# Sequence changes in a minibinder against a HEAT repeat protein

The binder covered a largely helical surface of a HEAT repeat domain-containing protein from Actinomycetes. The site included two adjacent tryptophans, a third on another helix, and a loop bearing a histidine and an aspartate.

Target sequence: MSQDQGTDRLTAALRDSESESWSRRAAAGRQLAAWAEREEVGPVLERLLLDAHDTAVTQETAQALLERRDLVGLRAVLAALSRAEEWWTADQLDGEVLGYESWMIADDRTDEFVDQLARLVADQDKGVRDEALRLSRPGEQP

Starting binder, 67 residues: MRRIRFLRYSEEENMFVMVEEIGEGLYLVTVYKDGKVYEFTVTEEEYDEYYNDAEALLEKVKEVIKQ

Modelled complex:
Amino acid sequence: MSQDQGTDRLTAALRDSESESWSRRAAAGRQLAAWAEREEVGPVLERLLLDAHDTAVTQETAQALLERRDLVGLRAVLAALSRAEEWWTADQLDGEVLGYESWMIADDRTDEFVDQLARLVADQDKGVRDEALRLSRPGEQP
Amino acid sequence: MRRIRFLRYSEEENMFVMVEEIGEGLYLVTVYKDGKVYEFTVTEEEYDEYYNDAEALLEKVKEVIKQ
Repeated sequence: MSQDQGTDRLTAALRDSESESWSRRAAAGRQLAAWAEREEVGPVLERLLLDAHDTAVTQETAQALLERRDLVGLRAVLAALSRAEEWWTADQLDGEVLGYESWMIADDRTDEFVDQLARLVADQDKGVRDEALRLSRPGEQP
Repeated sequence: MRRIRFLRYSEEENMFVMVEEIGEGLYLVTVYKDGKVYEFTVTEEEYDEYYNDAEALLEKVKEVIKQ
């Protein structure tokens, strides 16, 4: 029963991720973040993080992924950041990551954040490694 | 590089918003919409609201444009 309702929510979110409405795409990003580990969802989340039409979509998708407070969410955001083509997209994603770092520090979870970065500097994706390394080096931050 | 605290680009709304900190607890909002430029200031409380609520920001922009 709950599996059928979860599948319906997933299907609706996947459909809404392609809506012409920014608010529907943003809502899809918020919903899909819970399924970030699924192979069929990862590429959709990346597209939403890199939304060419509204940075609110980027913001809400990134926030939902980072609210997971895990490696999967952070990786997805860093991967998208490494591929951002517009400066406002990159600025939004970078700002969300900086906010996440601050949030983890404020919640006394600095060690978890540092561990997440340490794992990501060894990631199979060069873009992810580069972003994680940049965040790990004191001289690379503002 | 810049003191930009928040950005919003929306193709659907033909809008770009830039929010810059210009003093302690004071923010300058610059809106480029439909070929025109608008500026107004907001407090830190208002900034926090617009950062967390993309619809609220849009409503404020529409209000400012009507003036």

Structures and outcomes alike were computed rather than measured, with each change's effect inferred from a predicted interface. Every variant was compared with the parent sequence, the best binder up to that point, which was kept unless stated otherwise.

## 1. Position 8

Isoleucine in place of Arg8, on the binder's first strand, was predicted to diminish binding greatly. Arginine had formed a salt bridge with target Asp54 and rested against Ala56. Isoleucine cannot pair with an acid, which may explain why the variant could not be placed reliably.

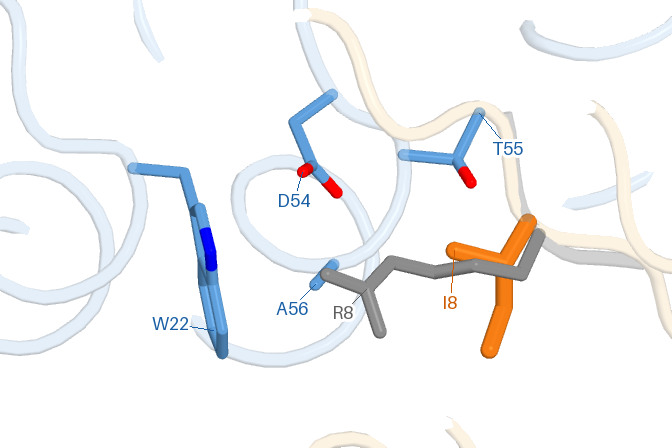
Isoleucine (orange) in place of Arg8 (gray), overlaid on the parent's pose near target Trp22, Asp54 and Ala56 (blue). Throughout, dashed lines are the polar contacts of just the one model drawn; a bond that most other predictions lack is treated as absent in the text.

## 2. Positions 51 and 53

With phenylalanine in place of Tyr51 and asparagine in place of Asp53, predicted binding was stronger, and both entered the parent sequence. Binder residue 51, in the first helix, lost its hydrogen bond to target Glu96 but kept its backbone bond to Gln59. Binder loop residue 53 made no steady contact in either form, while Arg8 gained packing against target Trp22. These contacts did not clearly explain the gain.

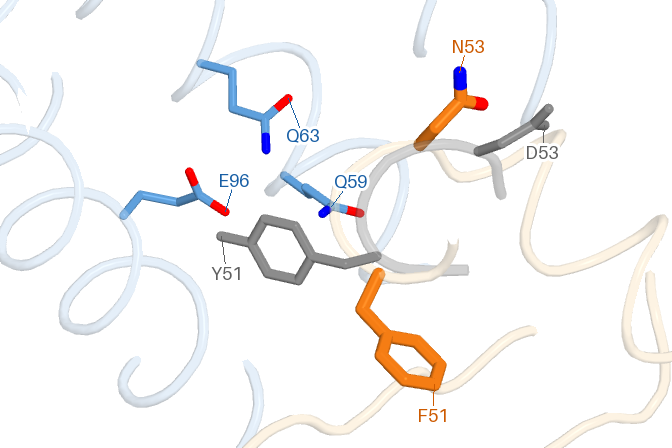
Phenylalanine in place of Tyr51 and asparagine in place of Asp53, with target Gln59, Gln63 and Glu96.

## 3. Positions 8 and 11

The variant with phenylalanine in place of Arg8 and serine in place of Glu11 was predicted to bind far more weakly. Serine, in the loop after the first strand, preserved the bonds to target His53. Phenylalanine only grazed target Thr55 and Ala56, making the lost salt bridge the likelier cause.

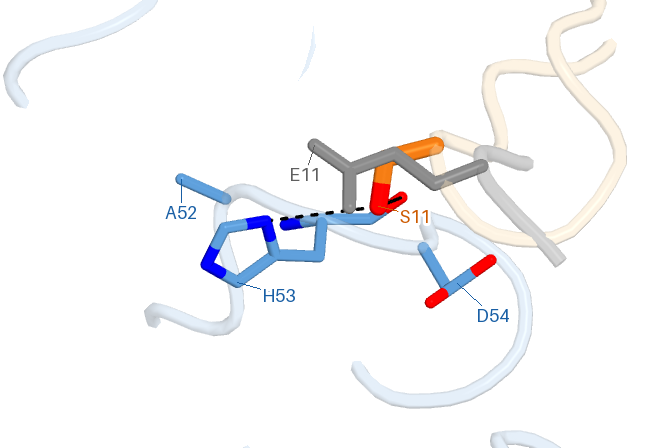
Serine in place of Glu11, beside target Ala52, His53 and Asp54.

## 4. Position 8

Lysine in place of Arg8 was predicted to be very harmful, and no reliable pose emerged. Positive charge alone was apparently insufficient: target Asp54 may need the reach and multiple hydrogen bond donors of arginine's flat guanidinium group.

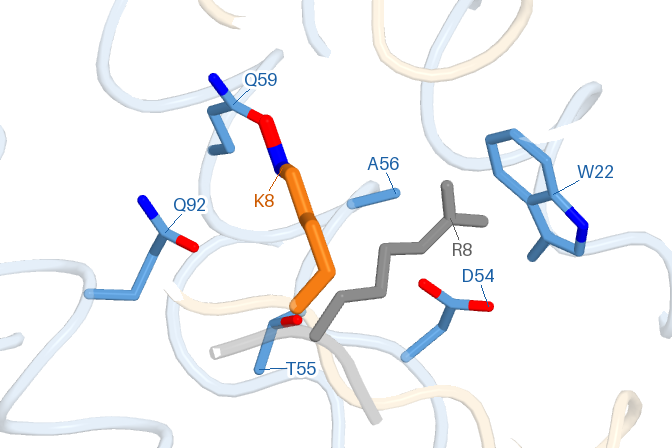
Lysine in place of Arg8, with target Trp22, Asp54 and Ala56.

## 5. Position 6

Proline in place of Phe6, on the first strand, was predicted to boost binding greatly and was carried forward. Phenylalanine had only brushed target Gln59 and Gln92, whereas proline nestled against Trp87, Trp88 and Asp91. Its compact ring probably suited the flat tryptophan faces.

Binder Leu7 gave up its contacts with those tryptophans, but Arg5 gained a salt bridge to target Asp91. Binder Met18 and Phe51 also reached target Trp87 and Gly95, respectively.

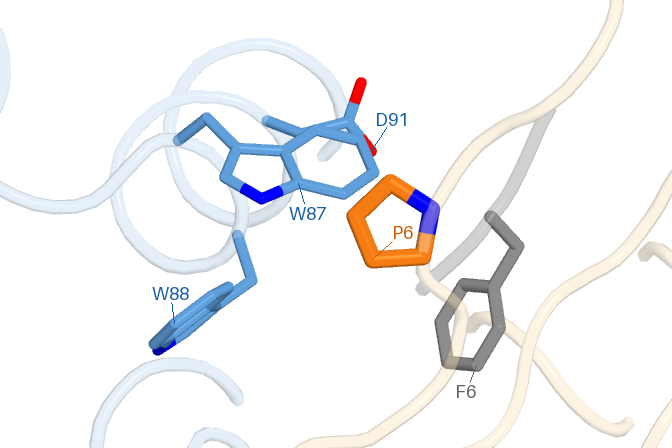
Proline in place of Phe6 near target Trp87, Trp88 and Asp91, with the old binder overlaid on the new pose.

## 6. Positions 12 and 16

With arginine in place of Glu12 and histidine in place of Phe16, predicted binding was much weaker. Histidine, on the second strand, still lay against target Trp88. The binder's loop, however, lost the hydrogen bonds from Glu12 and Glu13 to target Trp22. Charge reversal may have dislodged it, though neither change was isolated.

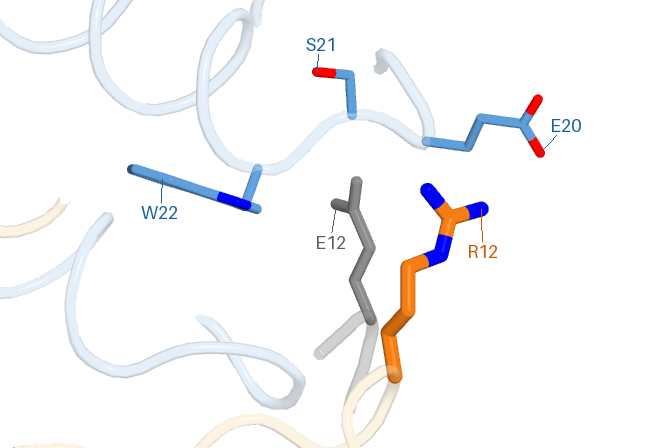
Arginine in place of Glu12, near target Glu20, Ser21 and Trp22.

## 7. Positions 6 and 11

Phenylalanine in place of Pro6, together with lysine in place of Glu11, was predicted to diminish binding sharply. Phenylalanine still touched target Trp87 and Trp88, but binder Arg5 lost its salt bridge. Lysine kept the backbone bond to target His53 without the side-chain bond. Either loss could have contributed.

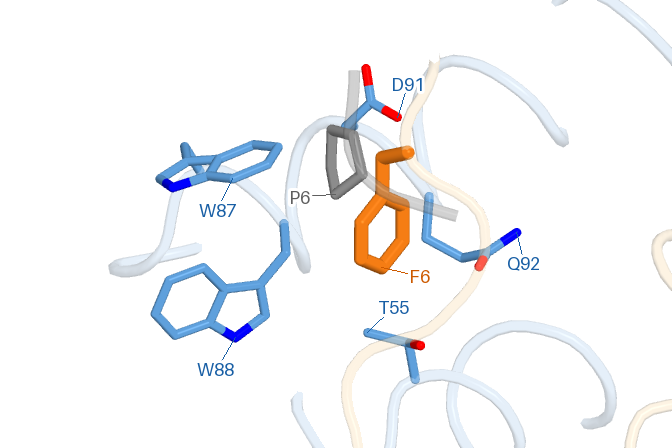
Phenylalanine in place of Pro6, with target Thr55, Trp87, Trp88 and Asp91.

## 8. Positions 9 and 11

Proline in place of Tyr9 and lysine in place of Glu11 left predicted binding far weaker, with no dependable pose. Tyr9, on the first strand, had hydrogen bonded through its backbone to target Thr55 and leaned on His53 and Trp88. Proline lacks both an amide hydrogen and an aromatic ring, so it plausibly disrupted this arrangement, perhaps compounded by lysine.

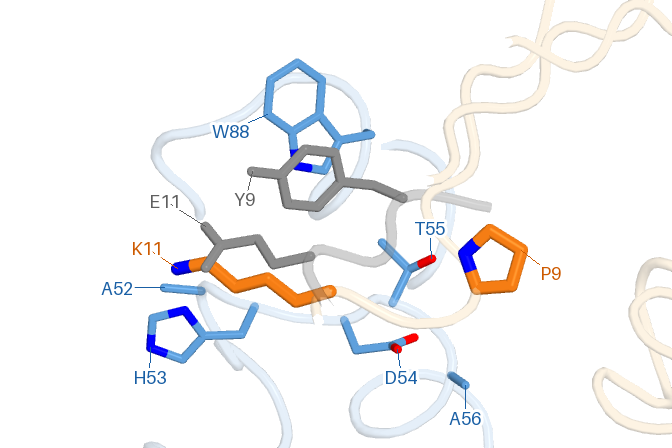
Proline in place of Tyr9 and lysine in place of Glu11, overlaid on the parent's pose near target His53, Thr55 and Trp88.

## 9. Positions 9 and 12

Histidines in place of Tyr9 and Glu12 were predicted to be harmful. Binder His9 retained the backbone bonds to target Thr55 and the contact with Trp88, but no longer lay against His53. The binder's loop also let go of target Trp22. The smaller ring, the detached loop or both may have been responsible.

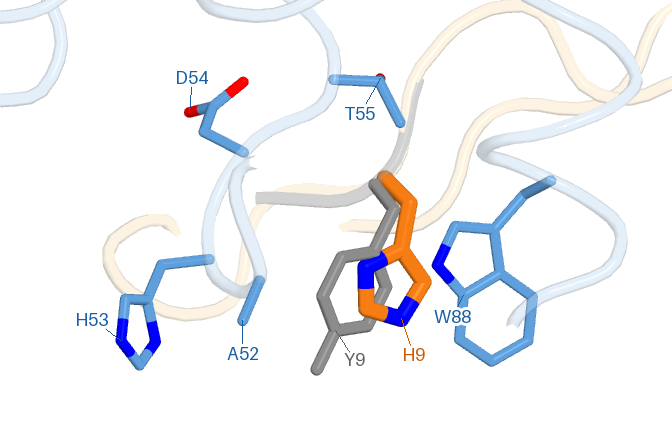
Histidine in place of Tyr9, among target His53, Thr55 and Trp88.

## 10. Positions 6 and 9

Valine in place of Pro6 and phenylalanine in place of Tyr9 left predicted binding about the same and were not adopted. Both preserved their predecessors' contacts, suggesting that another compact side chain could serve at position 6 and that the tyrosine hydroxyl was dispensable. The loop lost its hold on target Trp22, possibly offset by gains such as a salt bridge from binder Arg5 to target Asp94.

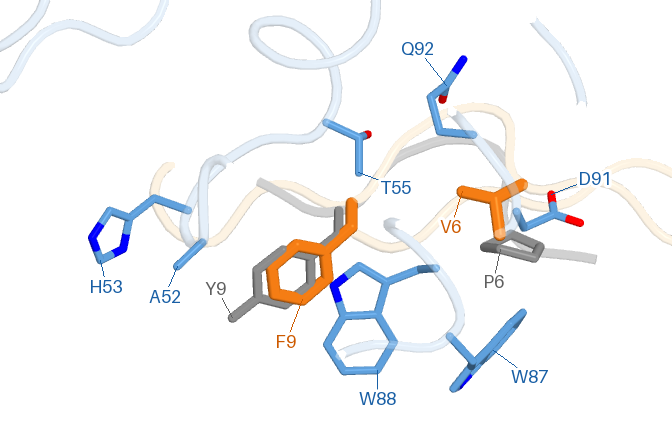
Valine in place of Pro6 and phenylalanine in place of Tyr9, with target His53, Trp87, Trp88 and Asp91.

## 11. Position 54

Valine in place of Ala54, in the binder's second helix, was predicted to be harmless but no improvement. The larger side chain touched target Trp22, Ala56 and Gln59, while the backbone hydrogen bond to Gln59 disappeared, perhaps an even trade.

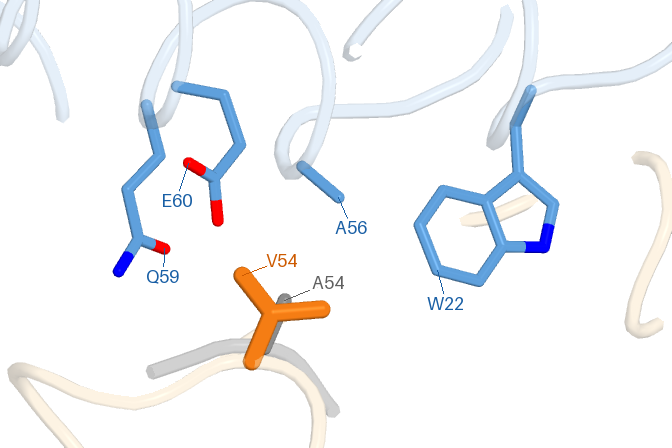
Valine in place of Ala54, near target Trp22, Ala56 and Gln59.

## 12. Position 11

Predicted binding was essentially unchanged with asparagine in place of Glu11, so glutamate stayed. The neutral amide reproduced the packing and both hydrogen bonds with target His53, suggesting that hydrogen bonding mattered more here than negative charge.

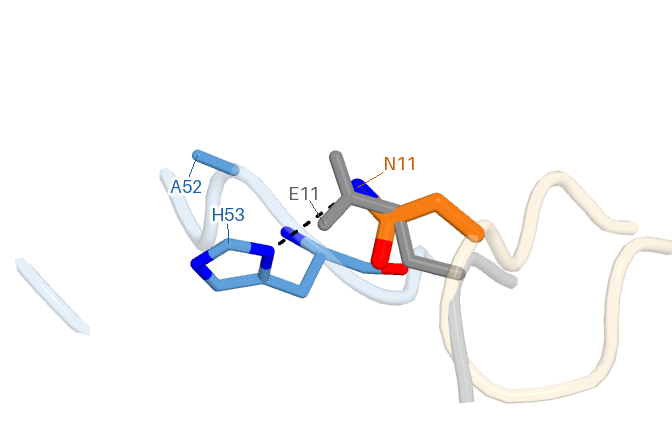
Asparagine in place of Glu11, beside target Ala52 and His53.

## 13. Positions 29 and 52

The variant with alanine in place of Val29 and serine in place of Asn52 was predicted to bind more tightly and became the parent sequence. Residue 29, on the third strand, had no lasting target contact before or after. Residue 52, in the first helix, kept its backbone bond to target Gln63. The contacts left the gain unexplained.

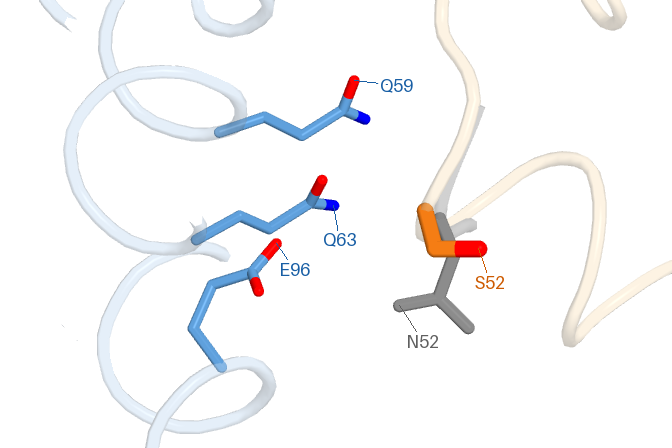
Serine in place of Asn52, with target Gln59, Gln63 and Glu96.

## 14. Positions 12 and 13

Methionine in place of Glu12 and isoleucine in place of Glu13 were together predicted to be very harmful. Both glutamates had hydrogen bonded to target Trp22, Glu12 through that residue's backbone. Their hydrophobic replacements scarcely met the target, probably because they could not supply those bonds.

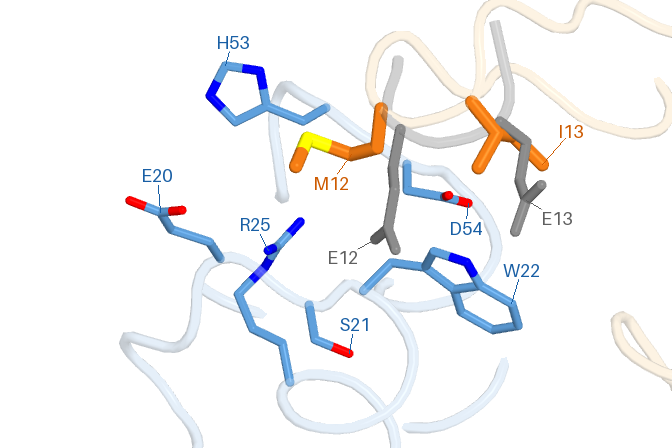
Methionine in place of Glu12 and isoleucine in place of Glu13, near target Glu20, Trp22 and His53.

## 15. Position 11

On its own, lysine in place of Glu11 was predicted to diminish binding. The backbone bond and packing with target His53 survived, but the side-chain bond did not. Glutamate, asparagine and serine had all made that bond and can all act as acceptors. Charged lysine cannot, a likely reason for the decline.

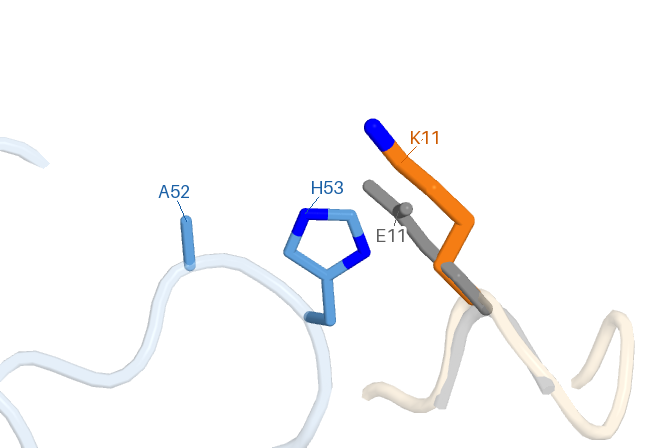
Lysine in place of Glu11, beside target Ala52 and His53.

## 16. Position 6

With phenylalanine in place of Pro6 as the only change, predicted binding was much weaker. The residue left target Trp87, Trp88 and Asp91 and merely skimmed Gln59. Binder Arg5 lost its salt bridge, and Phe16 its contact with target Trp88. The bulky ring seemed to keep the strand from seating closely.

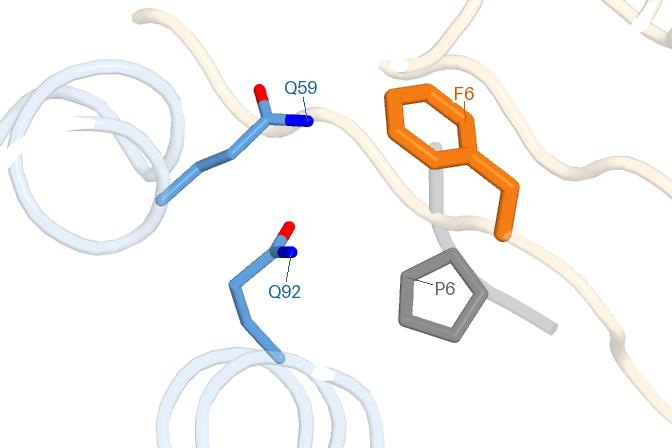
Phenylalanine in place of Pro6 near target Gln59 and Gln92, with the old binder overlaid on the new pose.

## 17. Positions 8 and 51

Leucine in place of Arg8 and threonine in place of Phe51 gave a variant predicted to bind far more weakly. Leucine forfeited the salt bridge to target Asp54. Threonine kept the backbone bond to target Gln59 but lost the packing against Gln92 and Gly95. Earlier variants pointed to the missing arginine, although the missing ring may have added to the cost.

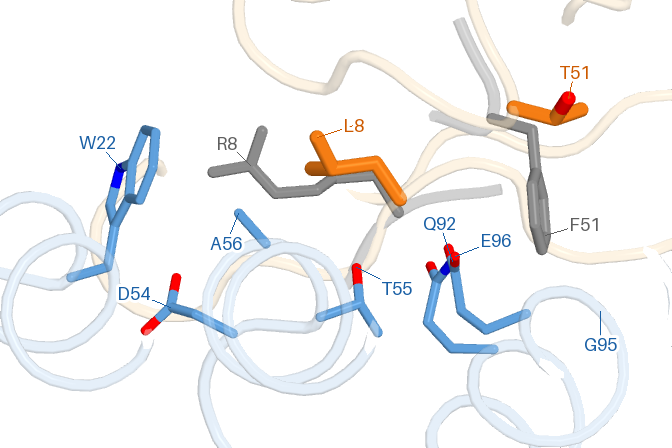
Leucine in place of Arg8 and threonine in place of Phe51, with target Asp54, Thr55, Gln92 and Gly95.

## What the predictions favored

Variant 13 was the best overall and was predicted to bind far more tightly than the starting binder. Its changed residues were Pro6, Ala29, Phe51, Ser52 and Asn53.

Final sequence: MRRIRPLRYSEEENMFVMVEEIGEGLYLATVYKDGKVYEFTVTEEEYDEYFSNAEALLEKVKEVIKQ

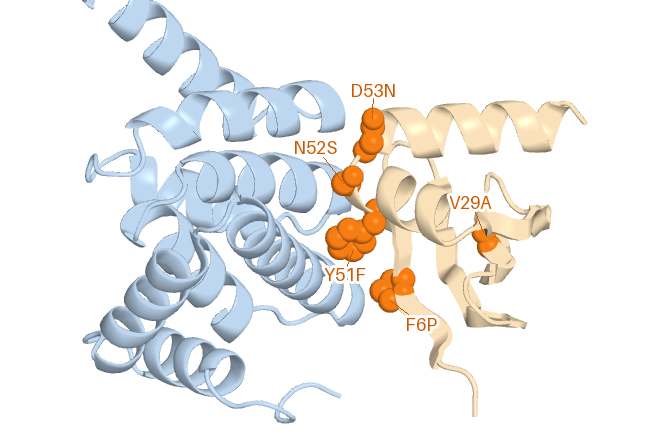
The final complex, with the target pale blue, the binder pale orange and side chains that differ from the start as orange spheres.

The binder's first strand and following loop carried most of the interface. Along the strand, the predictions favored a compact residue such as proline or valine at position 6, against target Trp87 and Trp88, with binder Arg5 paired to target Asp91. They called for arginine at position 8 to meet target Asp54, and tyrosine or phenylalanine at position 9, its backbone bonded to target Thr55.

In the loop, they favored a hydrogen bond acceptor at position 11 for target His53, and glutamates at 12 and 13 for target Trp22. Binder Phe16 and Phe51 added aromatic packing, while the backbones of residues 51, 52 and 54 engaged target Gln59 and Gln63.

The predictions argued against replacing Arg8, even with lysine, and against phenylalanine at position 6 or lysine at 11. On the evidence of paired changes only, they also disfavored proline at 9, a positive charge at 12, and hydrophobic residues at 12 and 13.